User: What is the target, and where does this antibody Fv sit on it?

Target: MRHAGRNKALVASWIDFLSPPLRELAESVRRQVRQAGPELAESIQWGKLVFSVDSLPVLALVPARGHLNLQMLQGAHWPAAVLAERPALGGARQWRLDPAAAVDPVLLEMVVSAALVQARERLDRSPPRRDEP

Starting Fv: VH: EVQLLESGGGLVQPGGSLRLSCAASGFTVGDYDMSWVRQAPGKGLEWVSTIFPEEDITYDAESVKGRFTISRDNSKNTLYLQMNSLRAEDTAVYYCAKLYYYDGDYDDDDDEFPWGQGTLVTVSS VL: QSALTQPRSVSGSPGQSVTISCTGTRSDVENLNYVSWYQQHPGKAPKVIIYDVSKRPSGVPDRFSGSKSGNTASLTISGLQAEDEADYYCSAYGAYDLLFGGGTKVTVL

Expert: The target is a DUF1801 domain-containing protein from Ideonella. The site centres on Trp46, in a loop between strands, which is surrounded by VH Trp47, VH Thr50, VH Phe52, VL Tyr93 and VL Leu98, among others. Arg65 faces CDR-H2, and Arg6 faces CDR-L1.

Binder residues carry VH or VL, and unlabelled residues are the target's. Numbering is sequential along each chain, not by an antibody scheme. All structures and binding changes here are computed, with no measurement to confirm them.

User: The starting design is the first reference. Its VH Tyr59 rests against Trp46 and Gly47. What's the verdict on VH Tyr59Met?

Expert: Favourable: predicted binding improves, and this mutant becomes the reference. Methionine keeps Trp46 and gives up Gly47. Nearby, the VH Asp56 backbone gains a hydrogen bond to Arg65, and VH Ile57 meets Ala64 and Arg65. The slimmer, flexible side chain may let CDR-H2 settle closer.

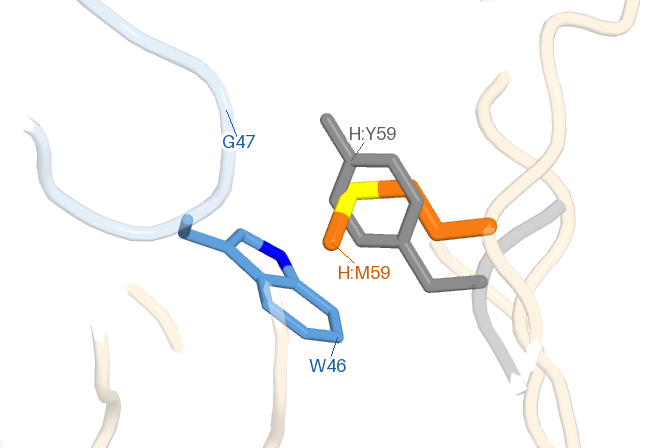
VH Tyr59Met beside Trp46 and Gly47, with the old side chain gray, the new one orange and target residues blue. Here and below, any dashes link polar atoms that lie close in one sampled model; some don't hold up in repeat predictions, and the text doesn't count them.

User: VH Phe52 contacts Trp46, VH Tyr106 contacts Gly75, VL Tyr34 contacts Gln45, and VL Asp97 grazes Trp46. Does VH Phe52Asp + VH Tyr106Arg + VL Tyr34Phe + VL Asp97Pro impair binding?

Expert: Yes, predicted binding is severely impaired, and no reliable pose emerges. Placing a carboxylate against the Trp46 ring is a plausible cause, but no substitution is isolated.

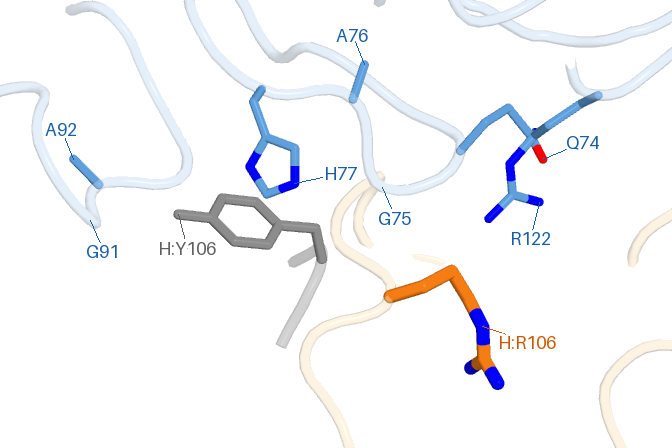
VH Tyr106Arg overlaid on the reference pose, near Gln74, Gly75, His77 and Arg122.

User: VH Asp56 hydrogen-bonds through its backbone to Arg65, as VL Gly94 does to Trp46. VH Tyr106 lies on Gly75, and VL Glu30 bonds to His3. Would ordering VH Asp56Tyr + VH Tyr106Asn + VL Glu30Arg + VL Gly94Arg give me a better binder?

Expert: No, a far worse one is predicted. Its placement is too uncertain to read contacts from. Arginine at VL 94 might distort the loop holding Trp46, though any of the four could contribute.

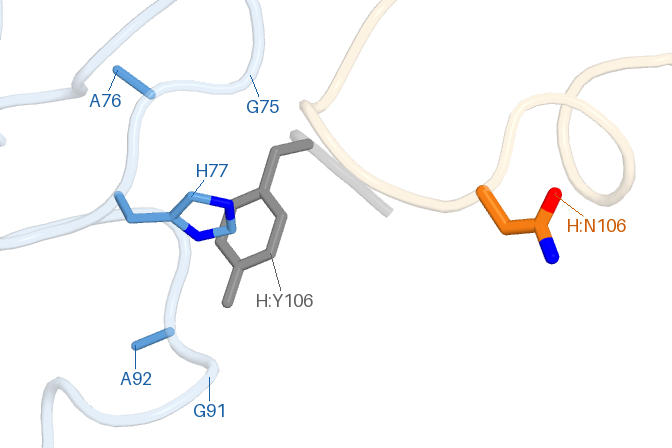
VH Tyr106Asn overlaid on the reference pose, near Gly75, Ala76 and His77.

User: VH Glu55 lies against Arg65 and hydrogen-bonds with it, using both residues' backbones. Would VH Glu55Tyr be considered affinity-maturing?

Expert: No, it erodes predicted affinity. Tyrosine reaches Ala64 and His67 and hydrogen-bonds to Arg96, but leaves Arg65, and VH Asp56 loses its bond there too. The new contacts apparently cannot replace that grip.

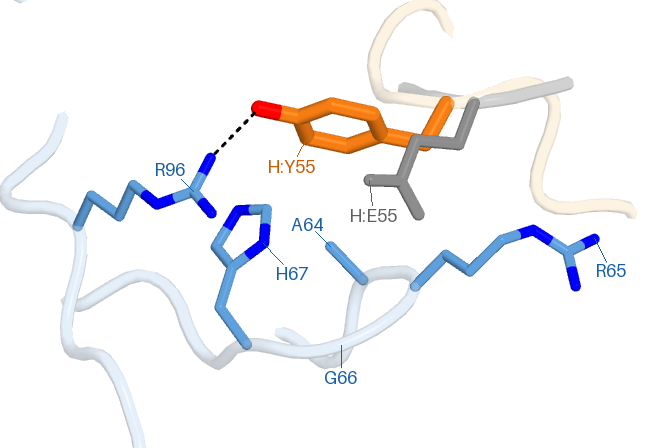
VH Glu55Tyr among Ala64, Arg65, His67 and Arg96.

User: VL Gly94 makes a backbone-to-backbone hydrogen bond with Trp46. For VL Gly94Met, which way does binding move?

Expert: Downward: modelled binding deteriorates. The backbone bond survives and VH Asp33 gains a hydrogen bond to Trp46, so the contacts don't explain the loss. Glycine may permit a loop shape that is strained with a side chain.

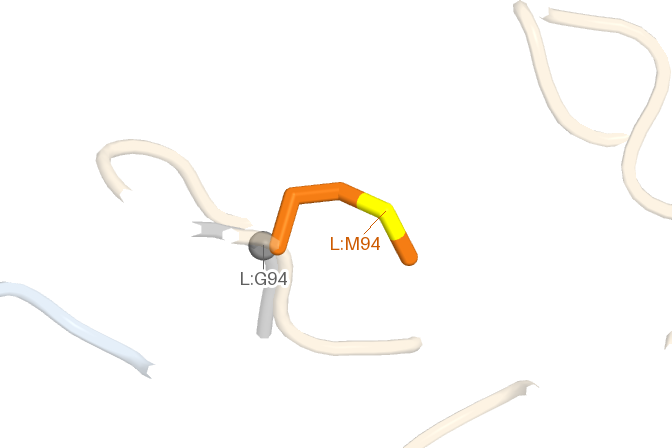
VL Gly94Met, with no target residue close enough to draw.

User: VL Asn31 only brushes Ser55. Is VL Asn31His bad news for binding?

Expert: Neither good nor bad: predicted binding is about the same, and the reference stays. Histidine also just brushes Ser55, suggesting little depends on this side chain. The VH Asp56 bond to Arg65 and the VH Tyr106 contact with Gly75 disappear without evident cost.

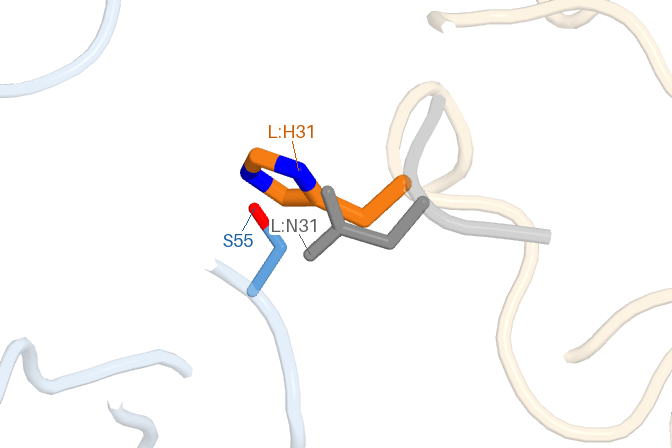
VL Asn31His beside Ser55.

User: VH Tyr101 hydrogen-bonds to Gln45 and lies against it, Trp46 and Lys48. VH Tyr106 touches Gly75, VL Asn33 touches Pro57, and VL Tyr96 spans Trp14, Phe17, Ile44 and Gly47. What's the verdict on VH Tyr101Asn + VH Tyr106Asp + VL Asn33Asp + VL Tyr96Phe?

Expert: Unfavourable, with much weaker predicted binding. VH Asn101 hydrogen-bonds to Trp46, VH Asp106 forms a salt bridge with Arg93, VL Asp33 grazes Gln45, and VL Phe96 meets Leu10, Trp14 and Ile44. VH Glu55 and VH Asp56 lose their backbone bonds to Arg65. Lost packing and bonds probably outweigh the salt bridge, though blame can't be apportioned.

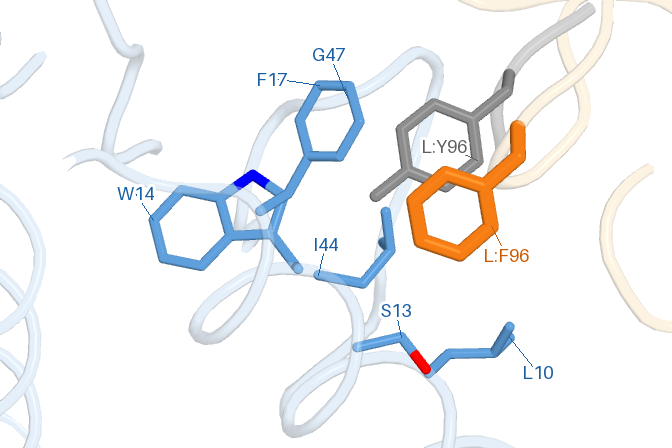
VL Tyr96Phe among Leu10, Trp14, Phe17 and Ile44.

User: VH Gly30 has no lasting contact, while VH Met59 touches Trp46, VH Tyr106 touches Gly75 and VL Asn33 touches Pro57. Does VH Gly30Asp + VH Met59Tyr + VH Tyr106Asp + VL Asn33Arg impair binding?

Expert: Yes, computed binding falls sharply, with no dependable pose. Undoing the helpful methionine probably contributes, but its effect can't be separated from the three new charges.

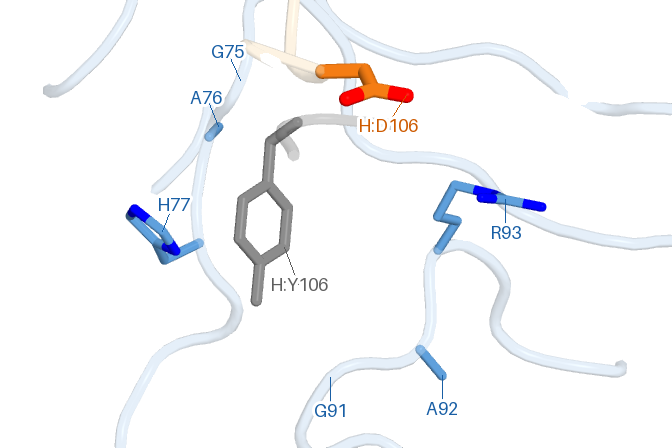
VH Tyr106Asp overlaid on the reference pose, near Gly75, His77 and Arg93.

User: VL Tyr96 covers Trp14, Phe17, Ile44 and Gly47. Would ordering VL Tyr96Met give me a better binder?

Expert: No, a worse binder is expected. Methionine retains only Gly47, while VH Asp56 loses its bond to Arg65 and VH Asp105 its packing against Arg93. A broad ring seems to cover this hydrophobic patch better than a thin chain.

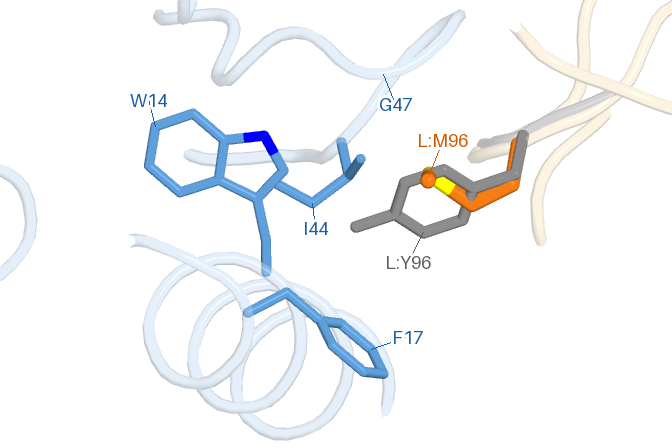
VL Tyr96Met beside Trp14, Phe17, Ile44 and Gly47.

User: VH Tyr102 rests on Leu73 and bonds to the Gly75 backbone. VH Tyr106 touches Gly75, VL Ser27 hydrogen-bonds to Arg6, and VL Asp97 grazes Trp46. Would VH Tyr102Phe + VH Tyr106Trp + VL Ser27Gly + VL Asp97Glu mature affinity?

Expert: No, predicted affinity stays flat, so the reference is unchanged. VH Phe102 keeps Leu73, and VL Glu97 still grazes Trp46. Removing the hydroxyls at VH 102 and VL 27 costs their hydrogen bonds, while VH Trp106 keeps Gly75 and adds packing and a hydrogen bond with His77. Gains and losses may cancel.

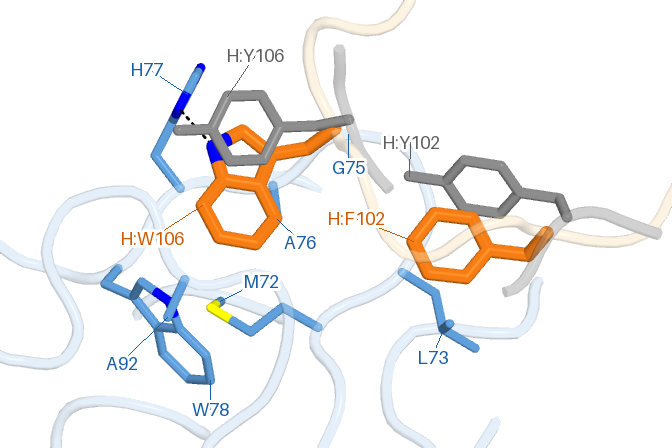
VH Tyr106Trp + VH Tyr102Phe near Leu73, Gly75 and His77.

User: VH Tyr101 engages Gln45, Trp46 and Lys48, and VH Tyr106 touches Gly75. VH Asp103 skims Lys48, Gln71, Leu73 and Arg93, and VL Asp97 skims Trp46. Which way does binding move with VH Tyr101Phe + VH Asp103Pro + VH Tyr106Gln + VL Asp97Ser?

Expert: Upward: predicted binding improves, and this mutant becomes the reference. The new residues touch little. VH Phe101 has no stable contact, VH Pro103 skims Lys48, Gln71 and Leu73, VH Gln106 skims Arg93, and VL Ser97 skims Trp46.

Elsewhere, VH Glu54 gains hydrogen bonds to His67 and Asn69, and VH Tyr102 settles against Lys48, while VH Asp105 leaves Arg93 and VH Asp56 loses its Arg65 bond. The benefit seems indirect, perhaps from a reshaped CDR-H3, since proline restricts the backbone, but the credit belongs to the set.

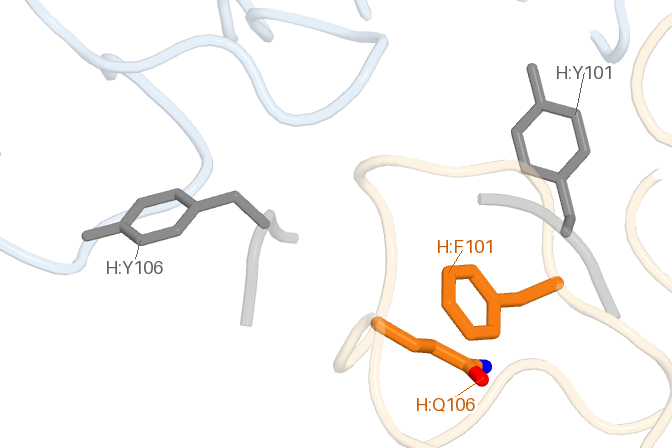
VH Tyr106Gln + VH Tyr101Phe, with the old binder overlaid on the new pose and no target residue close enough to draw.

User: VH Glu55 holds Arg65, VH Met59 contacts Trp46, VH Phe101 has no steady partner, and VL Ser97 grazes Trp46. Is VH Glu55Gly + VH Met59Tyr + VH Phe101Tyr + VL Ser97Asp bad news?

Expert: Yes, very bad news for predicted binding. VH Gly55 loses Arg65. The restored VH Tyr59 meets Trp46 and Gly47, VH Tyr101 engages Gln45, Trp46 and Lys48, and VL Asp97 grazes Trp46. Releasing Arg65 and undoing earlier substitutions may both matter, despite the tyrosines' added contacts.

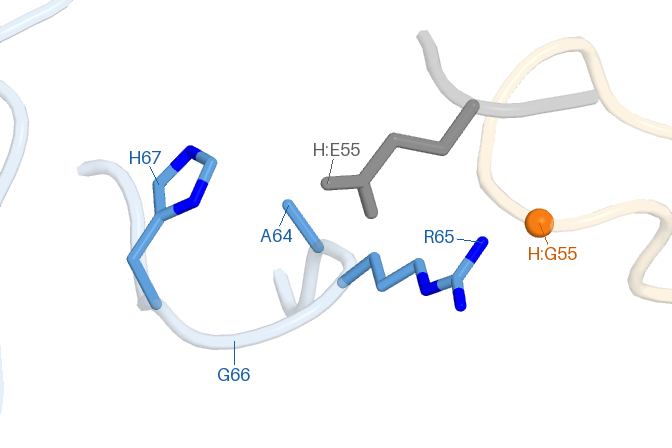
VH Glu55Gly in the combined mutant, near Ala64, Arg65 and His67.

User: What's the verdict on VH Glu55Gly alone, removing the glutamate that holds Arg65?

Expert: Unfavourable, with weaker predicted binding. Glycine makes no lasting contact, and new interactions elsewhere with Trp46, Val50 and Arg93 don't compensate. As with tyrosine here, losing Arg65 is the likely cause. The drop is smaller than in the previous mutant, suggesting that its reversions together added harm.

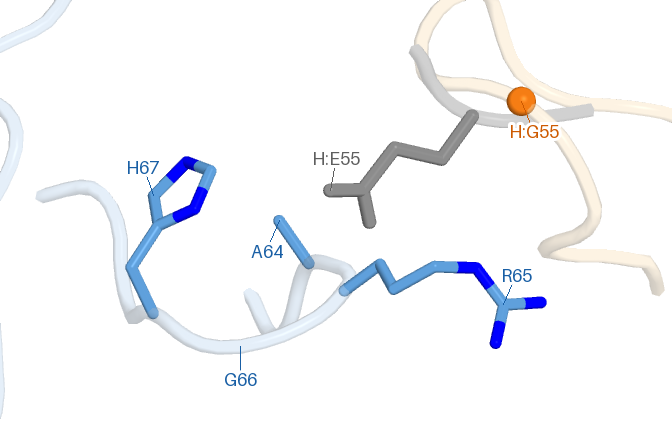
VH Glu55Gly alone, near Ala64, Arg65 and His67.

User: VH Phe52 lies against Trp46, and VH Pro103 skims Lys48, Gln71 and Leu73. VL Glu30 now has no steady partner, and VL Tyr34 rests on Pro57 and bonds to Gln74. Does VH Phe52Met + VH Pro103Asp + VL Glu30Arg + VL Tyr34Asp impair binding?

Expert: Yes, modelled binding is impaired, and the pose shifts. The first three positions keep much the same contacts, but VL Asp34 trades Pro57 and Gln74 for a hydrogen bond to Gln45. VH Glu54 moves from His67 and Asn69 to Gln94, and VH Tyr102 from Lys48 to Pro57. This arrangement presumably fits less well, though no single cause is isolated.

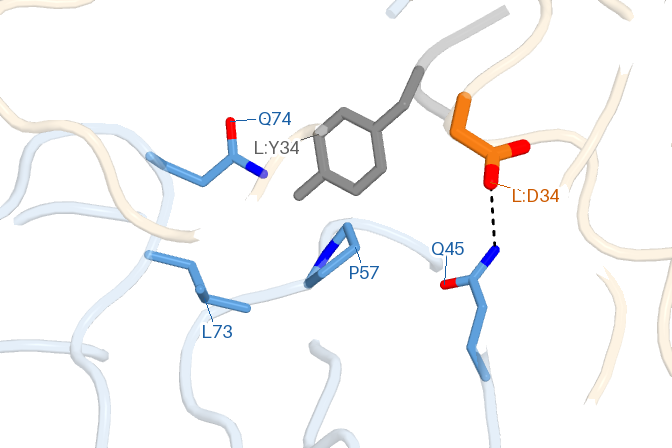
VL Tyr34Asp among Gln45, Pro57, Leu73 and Gln74.

User: VH Phe101 and VL Glu30 lack stable contacts, VL Tyr96 now touches Ile44 and Gly47, and VL Ser97 grazes Trp46. Would ordering VH Phe101Tyr + VL Glu30Gly + VL Tyr96Phe + VL Ser97Glu give me a better binder?

Expert: No, the prediction is a worse one. VH Tyr101 gains Trp46 and Lys48, and VL Phe96 adds Leu10 and Trp14. However, VH Glu54 loses His67 and Asn69, VH Asp105 loses its salt bridge with Lys48, and VL Arg26 approaches the likewise positive Arg6. These polar costs may outweigh the extra packing.

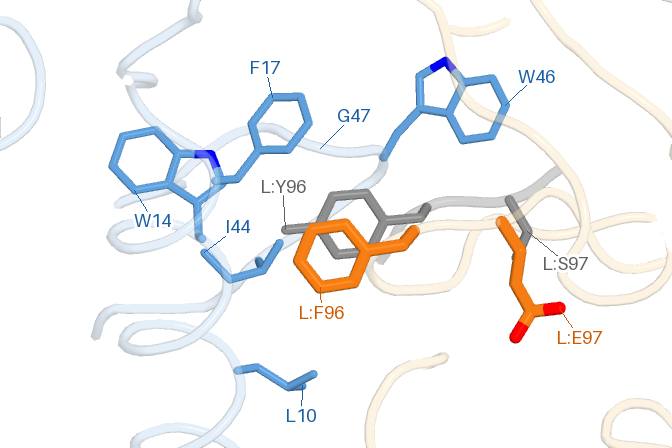
VL Tyr96Phe + VL Ser97Glu near Leu10, Trp14, Ile44 and Trp46.

User: VL Ser97 makes only glancing contact with Trp46. Would VL Ser97Leu be considered affinity-maturing?

Expert: No, it greatly erodes predicted affinity. There is no trustworthy pose, so contacts can't explain it. A branched hydrophobic residue might disturb the CDR-L3 shape that holds Trp46.

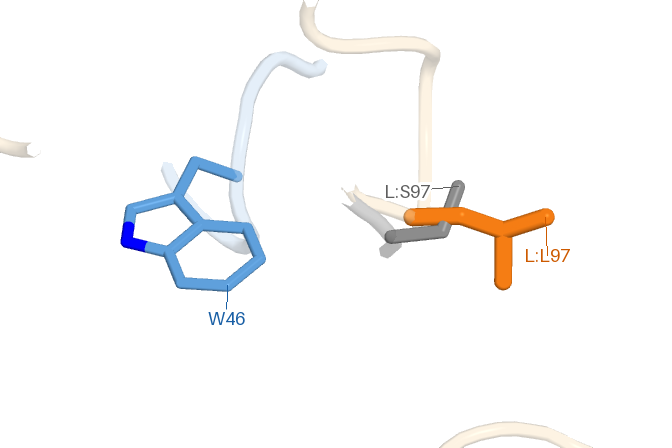
VL Ser97Leu overlaid on the reference pose, beside Trp46.

User: Which design is best overall?

Expert: The one carrying VH Tyr59Met + VH Tyr101Phe + VH Asp103Pro + VH Tyr106Gln + VL Asp97Ser. It is predicted to bind far better than the start, with a confidently modelled interface.

Final Fv: VH: EVQLLESGGGLVQPGGSLRLSCAASGFTVGDYDMSWVRQAPGKGLEWVSTIFPEEDITMDAESVKGRFTISRDNSKNTLYLQMNSLRAEDTAVYYCAKLYFYPGDQDDDDDEFPWGQGTLVTVSS VL: QSALTQPRSVSGSPGQSVTISCTGTRSDVENLNYVSWYQQHPGKAPKVIIYDVSKRPSGVPDRFSGSKSGNTASLTISGLQAEDEADYYCSAYGAYSLLFGGGTKVTVL

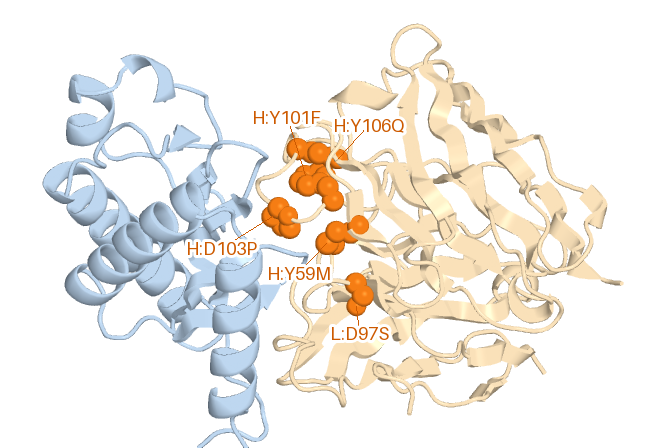
The final complex, with the target pale blue, the binder pale orange and side chains that differ from the start as orange spheres.

User: What does this target want from a binder?

Expert: The predictions favour a largely hydrophobic pocket for Trp46, built from VH Trp47, VH Thr50, VH Phe52, VL Tyr93 and VL Leu98, with methionine preferred to tyrosine at VH 59. VL Gly94 and VL Ala95 supply backbone bonds to that target loop. CDR-L3 does best keeping the glycine, with an aromatic ring at VL 96 and a small polar residue at VL 97.

Around the pocket, they favour glutamate at VH 55 against Arg65. The best design also pairs VH Glu54 with His67 and Asn69, VH Asp105 with Lys48, VH Tyr102 with Gln45, Trp46 and Lys48, and VL Tyr34 with Pro57 and Gln74, though none of these four is tested alone.

They disfavour bulk at VL 94, methionine at VL 96, leucine at VL 97, and extra packing gained at the expense of CDR-H2's hydrogen bonds.